Researcher: How does a small helical binder cover exposed leucines and isoleucines while also accommodating the charged side chains around them? That is the problem at this site on FliS, a flagellar secretion chaperone from Gammaproteobacteria.

The target sequence is MSKKDPKTMYRASALDSYSKVDVETKTAVQNPHHLISLLFEKGCVLLRQSTEQLKRDDSDGFYKSTSHAMQIVVGLRGILDIENGGDLAAQLYETYTAIGLSLSKARNEKDLVAIEKLYTALNELRDGWEAIK

The starting binder is NEEIIRELREQLAELAAALEEFKASGKPDTRRKLLAALRKGLEEHLGVDRSPPDDPEIRRLSERFDDLLMEFFREVGRKREERLEESQ

Structure prediction before any mutation:
Amino acid sequence: MSKKDPKTMYRASALDSYSKVDVETKTAVQNPHHLISLLFEKGCVLLRQSTEQLKRDDSDGFYKSTSHAMQIVVGLRGILDIENGGDLAAQLYETYTAIGLSLSKARNEKDLVAIEKLYTALNELRDGWEAIK
Amino acid sequence: NEEIIRELREQLAELAAALEEFKASGKPDTRRKLLAALRKGLEEHLGVDRSPPDDPEIRRLSERFDDLLMEFFREVGRKREERLEESQ
Repeated sequence: MSKKDPKTMYRASALDSYSKVDVETKTAVQNPHHLISLLFEKGCVLLRQSTEQLKRDDSDGFYKSTSHAMQIVVGLRGILDIENGGDLAAQLYETYTAIGLSLSKARNEKDLVAIEKLYTALNELRDGWEAIK
Repeated sequence: NEEIIRELREQLAELAAALEEFKASGKPDTRRKLLAALRKGLEEHLGVDRSPPDDPEIRRLSERFDDLLMEFFREVGRKREERLEESQ
């Protein structure tokens, strides 16, 4: 579960949390918000996929899908602009760190309930991100 | 499935080439092309991920896309580290 309500976290300053990505894409992409939305969706899809894989005893698929979801969370953390994003960027950094650690543990323990909670956490972040259009 | 496979292969080739150009020069034009290819690839592969056909080649192409996405994140992190070193 995230430390904060995702909708509260995604007020107008959320775009500042990713300002370095926005600056680097200024000439190429009108919609950096869309790229971040797609990354959240990919993470959610991978976690859903991993629960189905575990339920049917596909351990190799489960580890692969959860590992890719972890890599997306770490990637979202890595593109945050901590220096210019203020308190929200710092909170997102902590949130992604916690999600990544929990996901690593859930993968290693094959903890289906923990994976479902992490899916919910990512989906709430996605919903909050979508609301700031 | 042959149409889907052809489209996925084209997107992967475009993304891989754009990533190599960005890694080699880092110029704004190469960054713009990379981000556009990444967005298109994400849109295509998310459609497949939601309802994946039971086809080994489509699974392989999806895994290859995920690998390229991870390489994109590694390059962004490397460029950020370079900037931090320069601002000391």

Modeller: All structures and outcomes here are computed rather than measured, so real binding may differ. The binder meets the site with its second and third helices. Each variant is compared with the best design so far, the parent sequence.

Researcher: Take E63R+L69F. Binder E63 forms a salt bridge with target K64, and L69 rests against target L39.

Modeller: That is a large predicted loss, with no reliable placement of the binder. Arginine facing lysine could repel, and phenylalanine could crowd the interface, but the effects can't be separated.

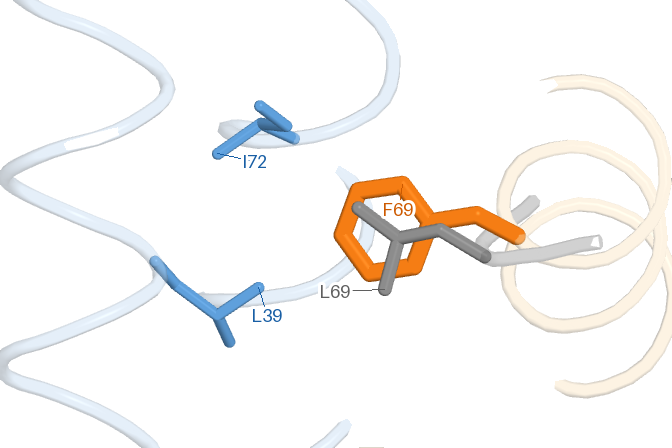
L69F near target L39 and I72, with the old side chain gray, the new one orange and target residues blue. Here and below, any dashes link polar atoms that lie close in one sampled model; some don't hold up in repeat predictions, and the text doesn't count them.

Researcher: What about L15F? That leucine, in the binder's first helix, has no lasting target contact.

Modeller: It is expected to help, and joins the parent sequence. F15 doesn't reach the target either, but binder R31 now meets target T25, and binder L42 meets target K42. The effect may be indirect, through the binder's internal packing.

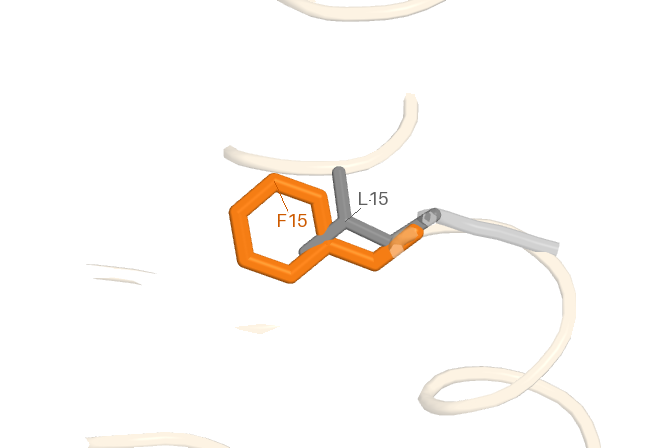
L15F, with no target residue close enough to draw.

Researcher: In the third helix, D66 pairs with target K42, and R80 hydrogen-bonds to the backbone of target G78. What does D66N+R80F do?

Modeller: It comes out behind in the prediction. N66 lies against target H68 and F80 against target Y93. Those contacts apparently don't repay the loss of the salt bridge and backbone bond.

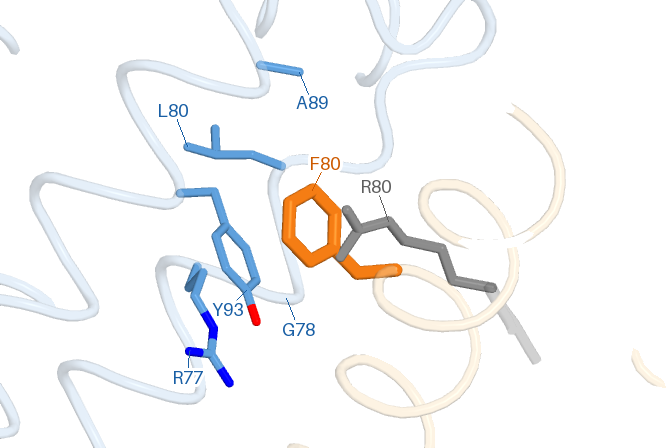
R80F near target G78, L80 and Y93, with the old binder laid onto the new pose.

Researcher: And R32Q+L42F? Binder R32 grazes target T27 and V29, while binder L42 sits against target L38, L39 and K42.

Modeller: The pair is computed to be strongly unfavorable, leaving the binding arrangement uncertain. I suspect the ring is too bulky for the leucine's place, though it isn't tested alone.

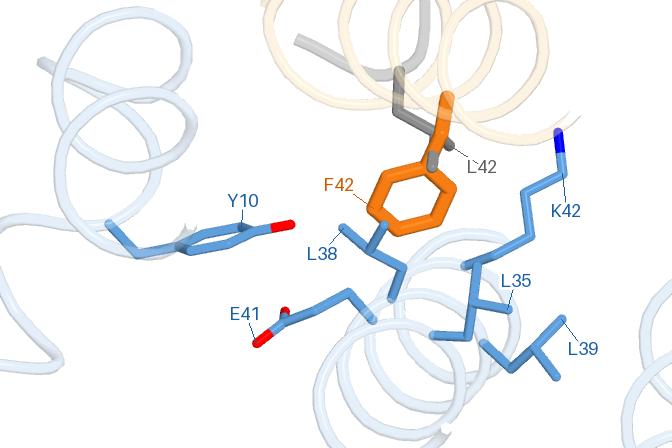
L42F beside target L38, L39 and K42.

Researcher: Consider L35H+F73Y. Binder L35 brushes target Q30 and L35, and F73 covers target L39, I72 and G75.

Modeller: This is predicted to be highly deleterious, and no dependable complex emerges. Both replacements add polarity near nonpolar surface, where shedding water without finding a hydrogen-bond partner could be costly.

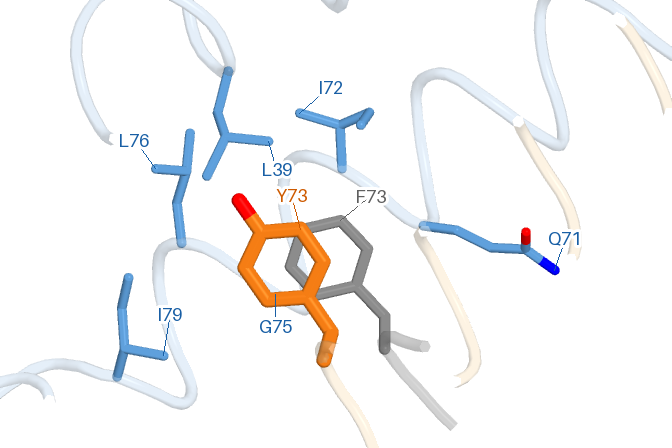
F73Y beside target L39, I72 and G75.

Researcher: L35F+E43A changes that lightly touching leucine again, plus a glutamate that hydrogen-bonds to target H34 and touches target L38.

Modeller: It is predicted to be neutral, so the parent sequence stays. F35 settles against target L35, while A43 keeps the L38 contact without the hydrogen bond. A gain and a loss might cancel, or both might matter little.

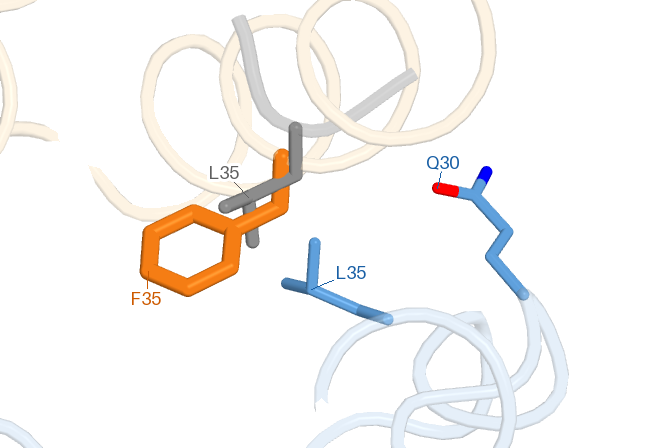
L35F near target Q30 and L35.

Researcher: E43N+L46R combines that glutamate's position with binder L46, which lies among target L38, E41, K42 and V45.

Modeller: Here the predicted loss is large. N43 lacks the H34 bond. R46 gains a salt bridge to target E41 but leaves K42 and V45. Since the previous variant tolerates losing the H34 bond, the leucine's nonpolar fit is the likelier casualty.

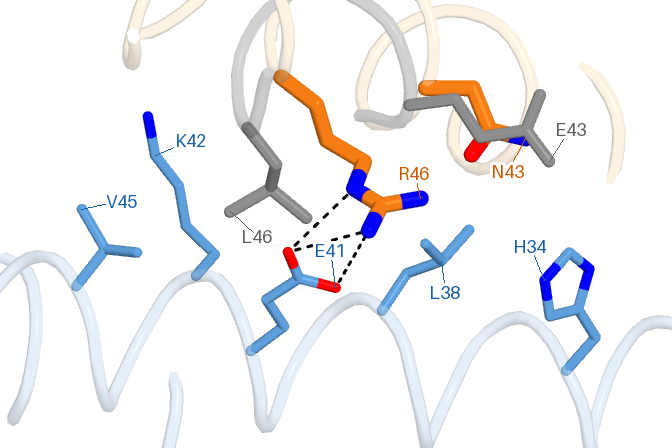
L46R and E43N near target H34, L38, E41, K42 and V45.

Researcher: What if the same two residues become shorter, in E43D+L46A?

Modeller: That is expected to hurt badly. D43 keeps the H34 bond but loses target L38, and A46 only skims target L38 and E41. Alanine probably leaves too much of this surface uncovered.

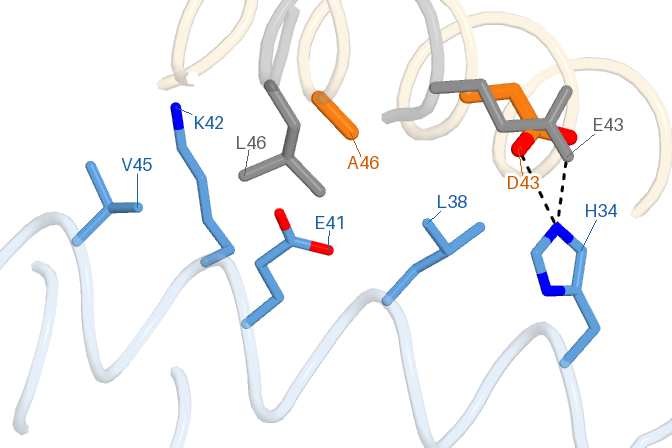
L46A and E43D near target H34, L38, E41, K42 and V45.

Researcher: R32E reverses the charge of the binder residue grazing target T27 and V29.

Modeller: The prediction is essentially unchanged, and the replacement isn't kept. E32 touches target A28. Charge seems to matter little at this edge, which points further toward L42F as the trouble in R32Q+L42F.

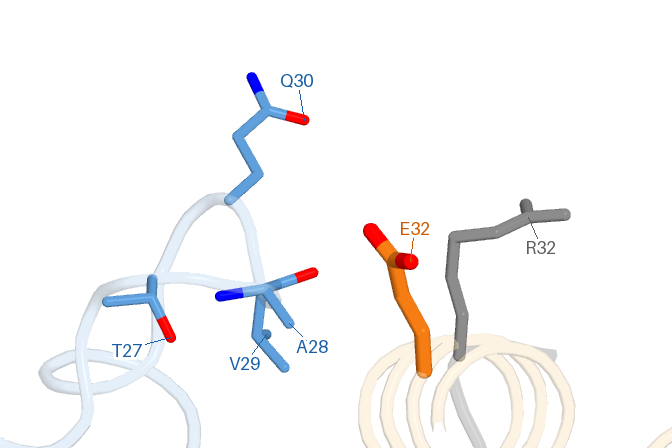
R32E near target T27, A28, V29 and Q30.

Researcher: How about L42I+D67H? Binder L42 contacts target L38, L39 and K42, and D67 just reaches target K64 and H68.

Modeller: It falls far behind in the prediction. I42 retains only target L38, H67 has no persistent contact, and binder L46 loses target L38. Isoleucine branches nearer the backbone than leucine, so shape may matter as much as hydrophobicity, although D67H could contribute.

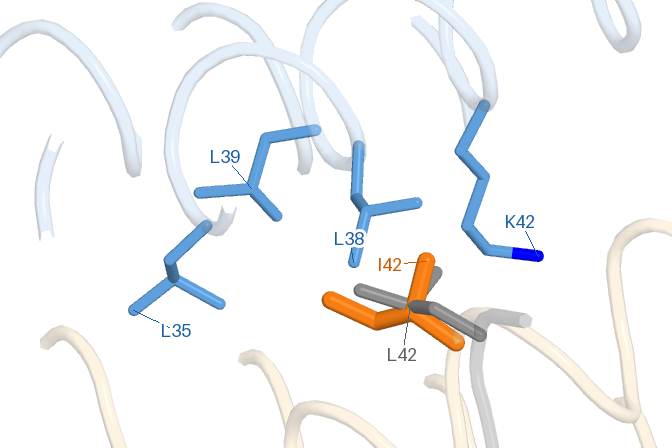
L42I beside target L35, L38, L39 and K42.

Researcher: In R39E+S62T, the binder's arginine leans on target H34, and the serine has no regular target partner.

Modeller: This is a predicted gain, and both replacements are kept. E39 still leans on H34, and T62 stays clear of the target. Glutamate may suit a histidine neighbor better, but the contacts don't explain the gain.

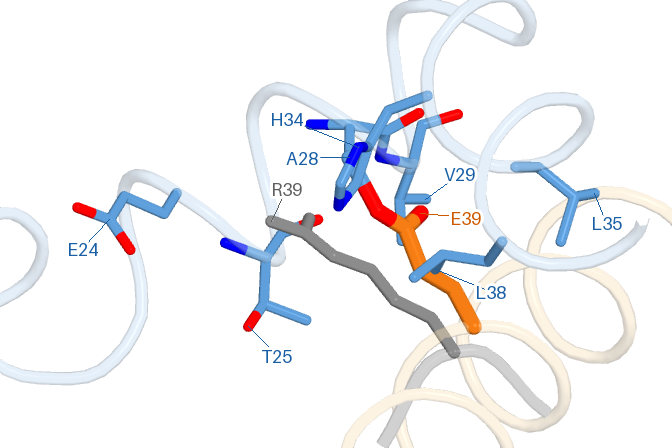
R39E near target H34, L35 and L38.

Researcher: Then D66Q+F73T+R83K? Binder D66 pairs with target K42, F73 covers target L39, I72 and G75, and R83 has no consistent contact.

Modeller: Together they are computed to be very unfavorable. Q66 trades the salt bridge for contact with target H68, and K83 finds no partner. T73 touches target Q71, V74 and G75, giving up L39 and I72. Threonine is probably too small to stand in for the ring, but three things change at once.

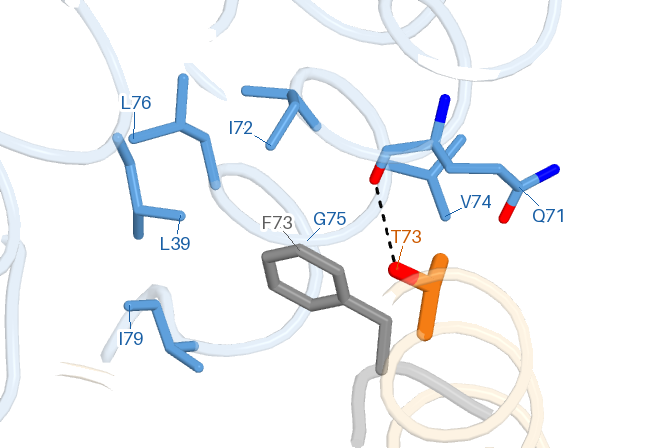
F73T near target L39, Q71, I72, V74 and G75.

Researcher: What happens with E39V+L46P? Binder E39 touches target H34, and binder L46 touches target L38, E41 and K42.

Modeller: A large loss is predicted. V39 shifts to target V29 and L35, and P46 hardly reaches target K42 and V45. Binder D49 and R50 lose their salt bridges to target K42 and E41, which would fit proline distorting this stretch of helix.

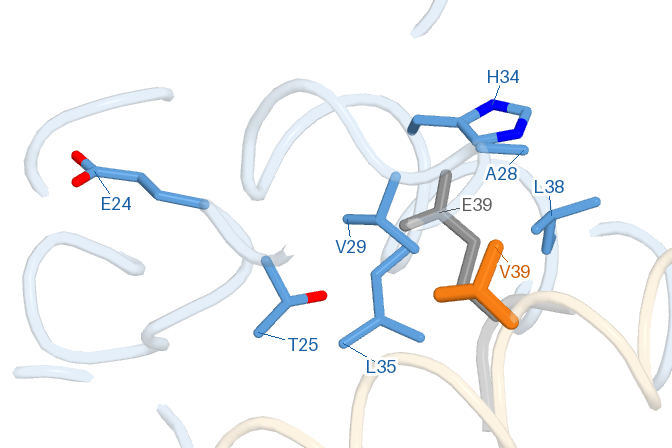
E39V near target V29, H34 and L35.

Researcher: Take R32E+L35Y+H45N. Binder L35 now rests on target L35, while R32 and H45 have no stable target contacts.

Modeller: The combination is predicted to be beneficial, and all three enter the parent sequence. Y35 touches target P32 and L35 and hydrogen-bonds to target E83, while E32 and N45 remain uninvolved. Binder F72 gains target I79, though R80 loses its bond to target G78. Tyrosine's ring and hydroxyl plausibly suit this mixed surface, but its share isn't isolated.

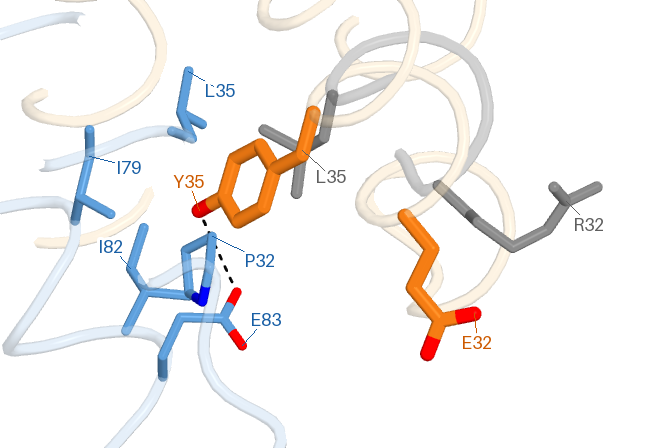
L35Y and R32E, with target P32, L35, I79 and E83.

Researcher: And D66Q+F72W? Binder D66 still pairs with target K42, and F72 touches target I79.

Modeller: It comes out ahead in the prediction, so both are carried forward. Q66 hydrogen-bonds to target Q71 and the backbone of target H68. W72 spans target V21, L35 and I79, and binder Y35 now bonds to V21's backbone. Broader nonpolar coverage and new hydrogen bonds may outweigh the lost salt bridge. D66Q's presence here also makes F73T the stronger suspect in that earlier variant.

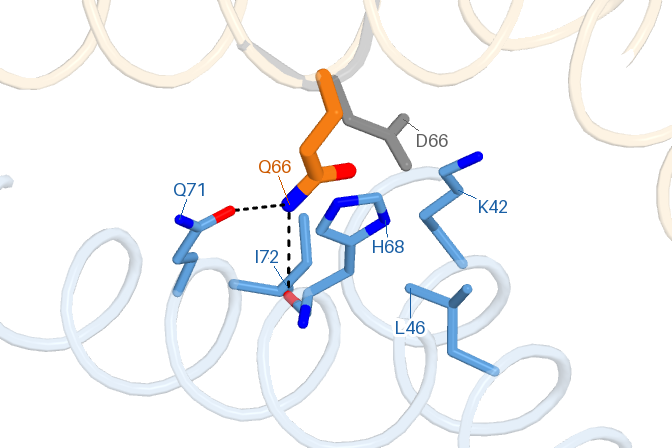
D66Q near target K42, H68 and Q71, with the old binder laid onto the new pose.

Researcher: Consider Y35I+D49N. Binder Y35 has that backbone bond and touches target V21 and D22. D49 pairs with target K42, touches V45 and makes a backbone hydrogen bond with target Q49.

Modeller: This is expected to hurt severely, and the binder's position becomes uncertain. Isoleucine has no hydroxyl and asparagine no charge, so the variant probably weakens two separate anchors.

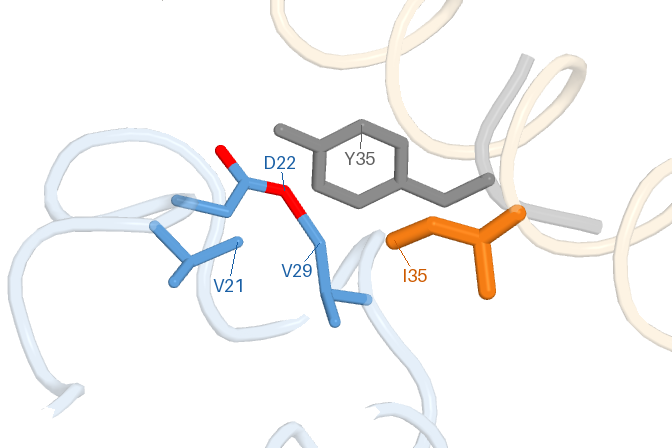
Y35I near target V21, D22 and V29, with the variant laid onto the earlier design's pose.

Researcher: What of F73I+R80P? Binder F73 covers target L39, G75 and I79, and R80 bonds to the backbone of target G78, I79 and L80.

Modeller: The pair is predicted to be strongly deleterious. I73 moves toward target Q71 and V74, much as threonine does, and P80 loses touch with the target. Binder Y35 and Q66 also lose their bonds to the target backbone. Isoleucine likely lacks the ring's reach, and proline may disturb the helix.

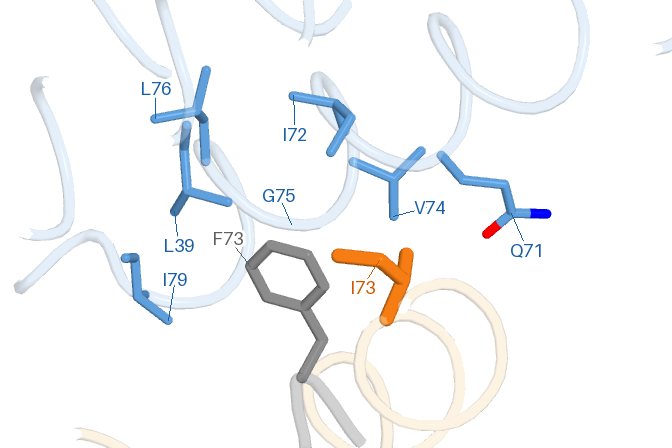
F73I near target L39, Q71, V74, G75 and I79.

Researcher: And L38Q+D49S? Binder L38 lies against target L35, and D49 contacts target K42, V45 and Q49.

Modeller: That is computed to be unfavorable. Q38 still touches L35, but brings a polar amide to a nonpolar partner. S49 keeps only a hydrogen bond to K42, presumably a weaker link than the salt bridge. Either could be responsible.

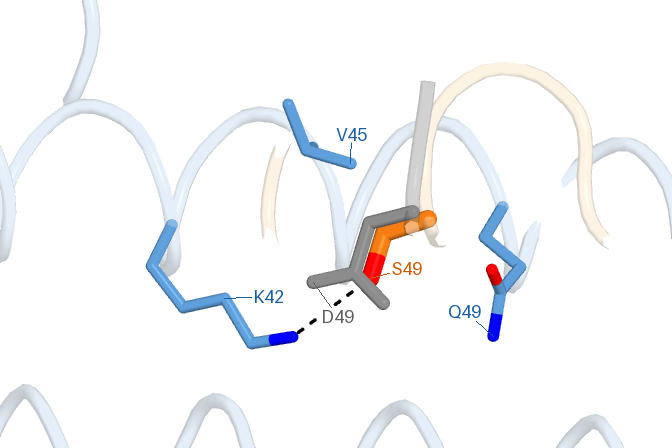
D49S near target K42, V45 and Q49.

Researcher: Which design is best overall?

Modeller: The parent sequence carrying L15F+R32E+L35Y+R39E+H45N+S62T+D66Q+F72W. It comes out far ahead of the start in the prediction, with a confidently modelled interface.

Its sequence is NEEIIRELREQLAEFAAALEEFKASGKPDTREKLYAALEKGLEENLGVDRSPPDDPEIRRLTERFQDLLMEWFREVGRKREERLEESQ

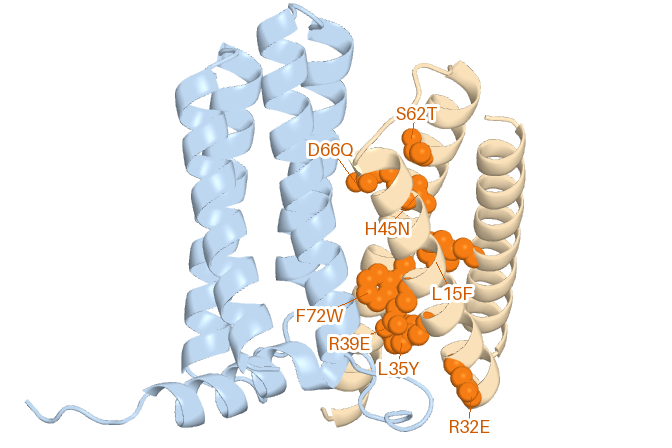
The final complex, with the target pale blue, the binder pale orange and side chains that differ from the start as orange spheres.

Researcher: So what does this target want from a binder?

Modeller: The predictions favor a closely fitted nonpolar center: binder leucines at 38, 42, 46 and 69 over target L35, L38, L39 and V45, and phenylalanine at 73 over target L39, G75 and I79. Tryptophan at binder 72 and tyrosine at 35 extend that coverage to target V21.

Around the center, they favor polar side chains with partners. Binder D49, R50 and E63 pair with target K42, E41 and K64, while Q66 and R80 hydrogen-bond to the target backbone. Binder positions 32 and 43 appear more forgiving.

They disfavor reshaping binder L42, replacing L46 with a small or charged residue, shrinking F73 or making it polar, removing the charge at 49, and putting proline in the contacting helices. Those warnings all come from combined replacements, so each remains an inference.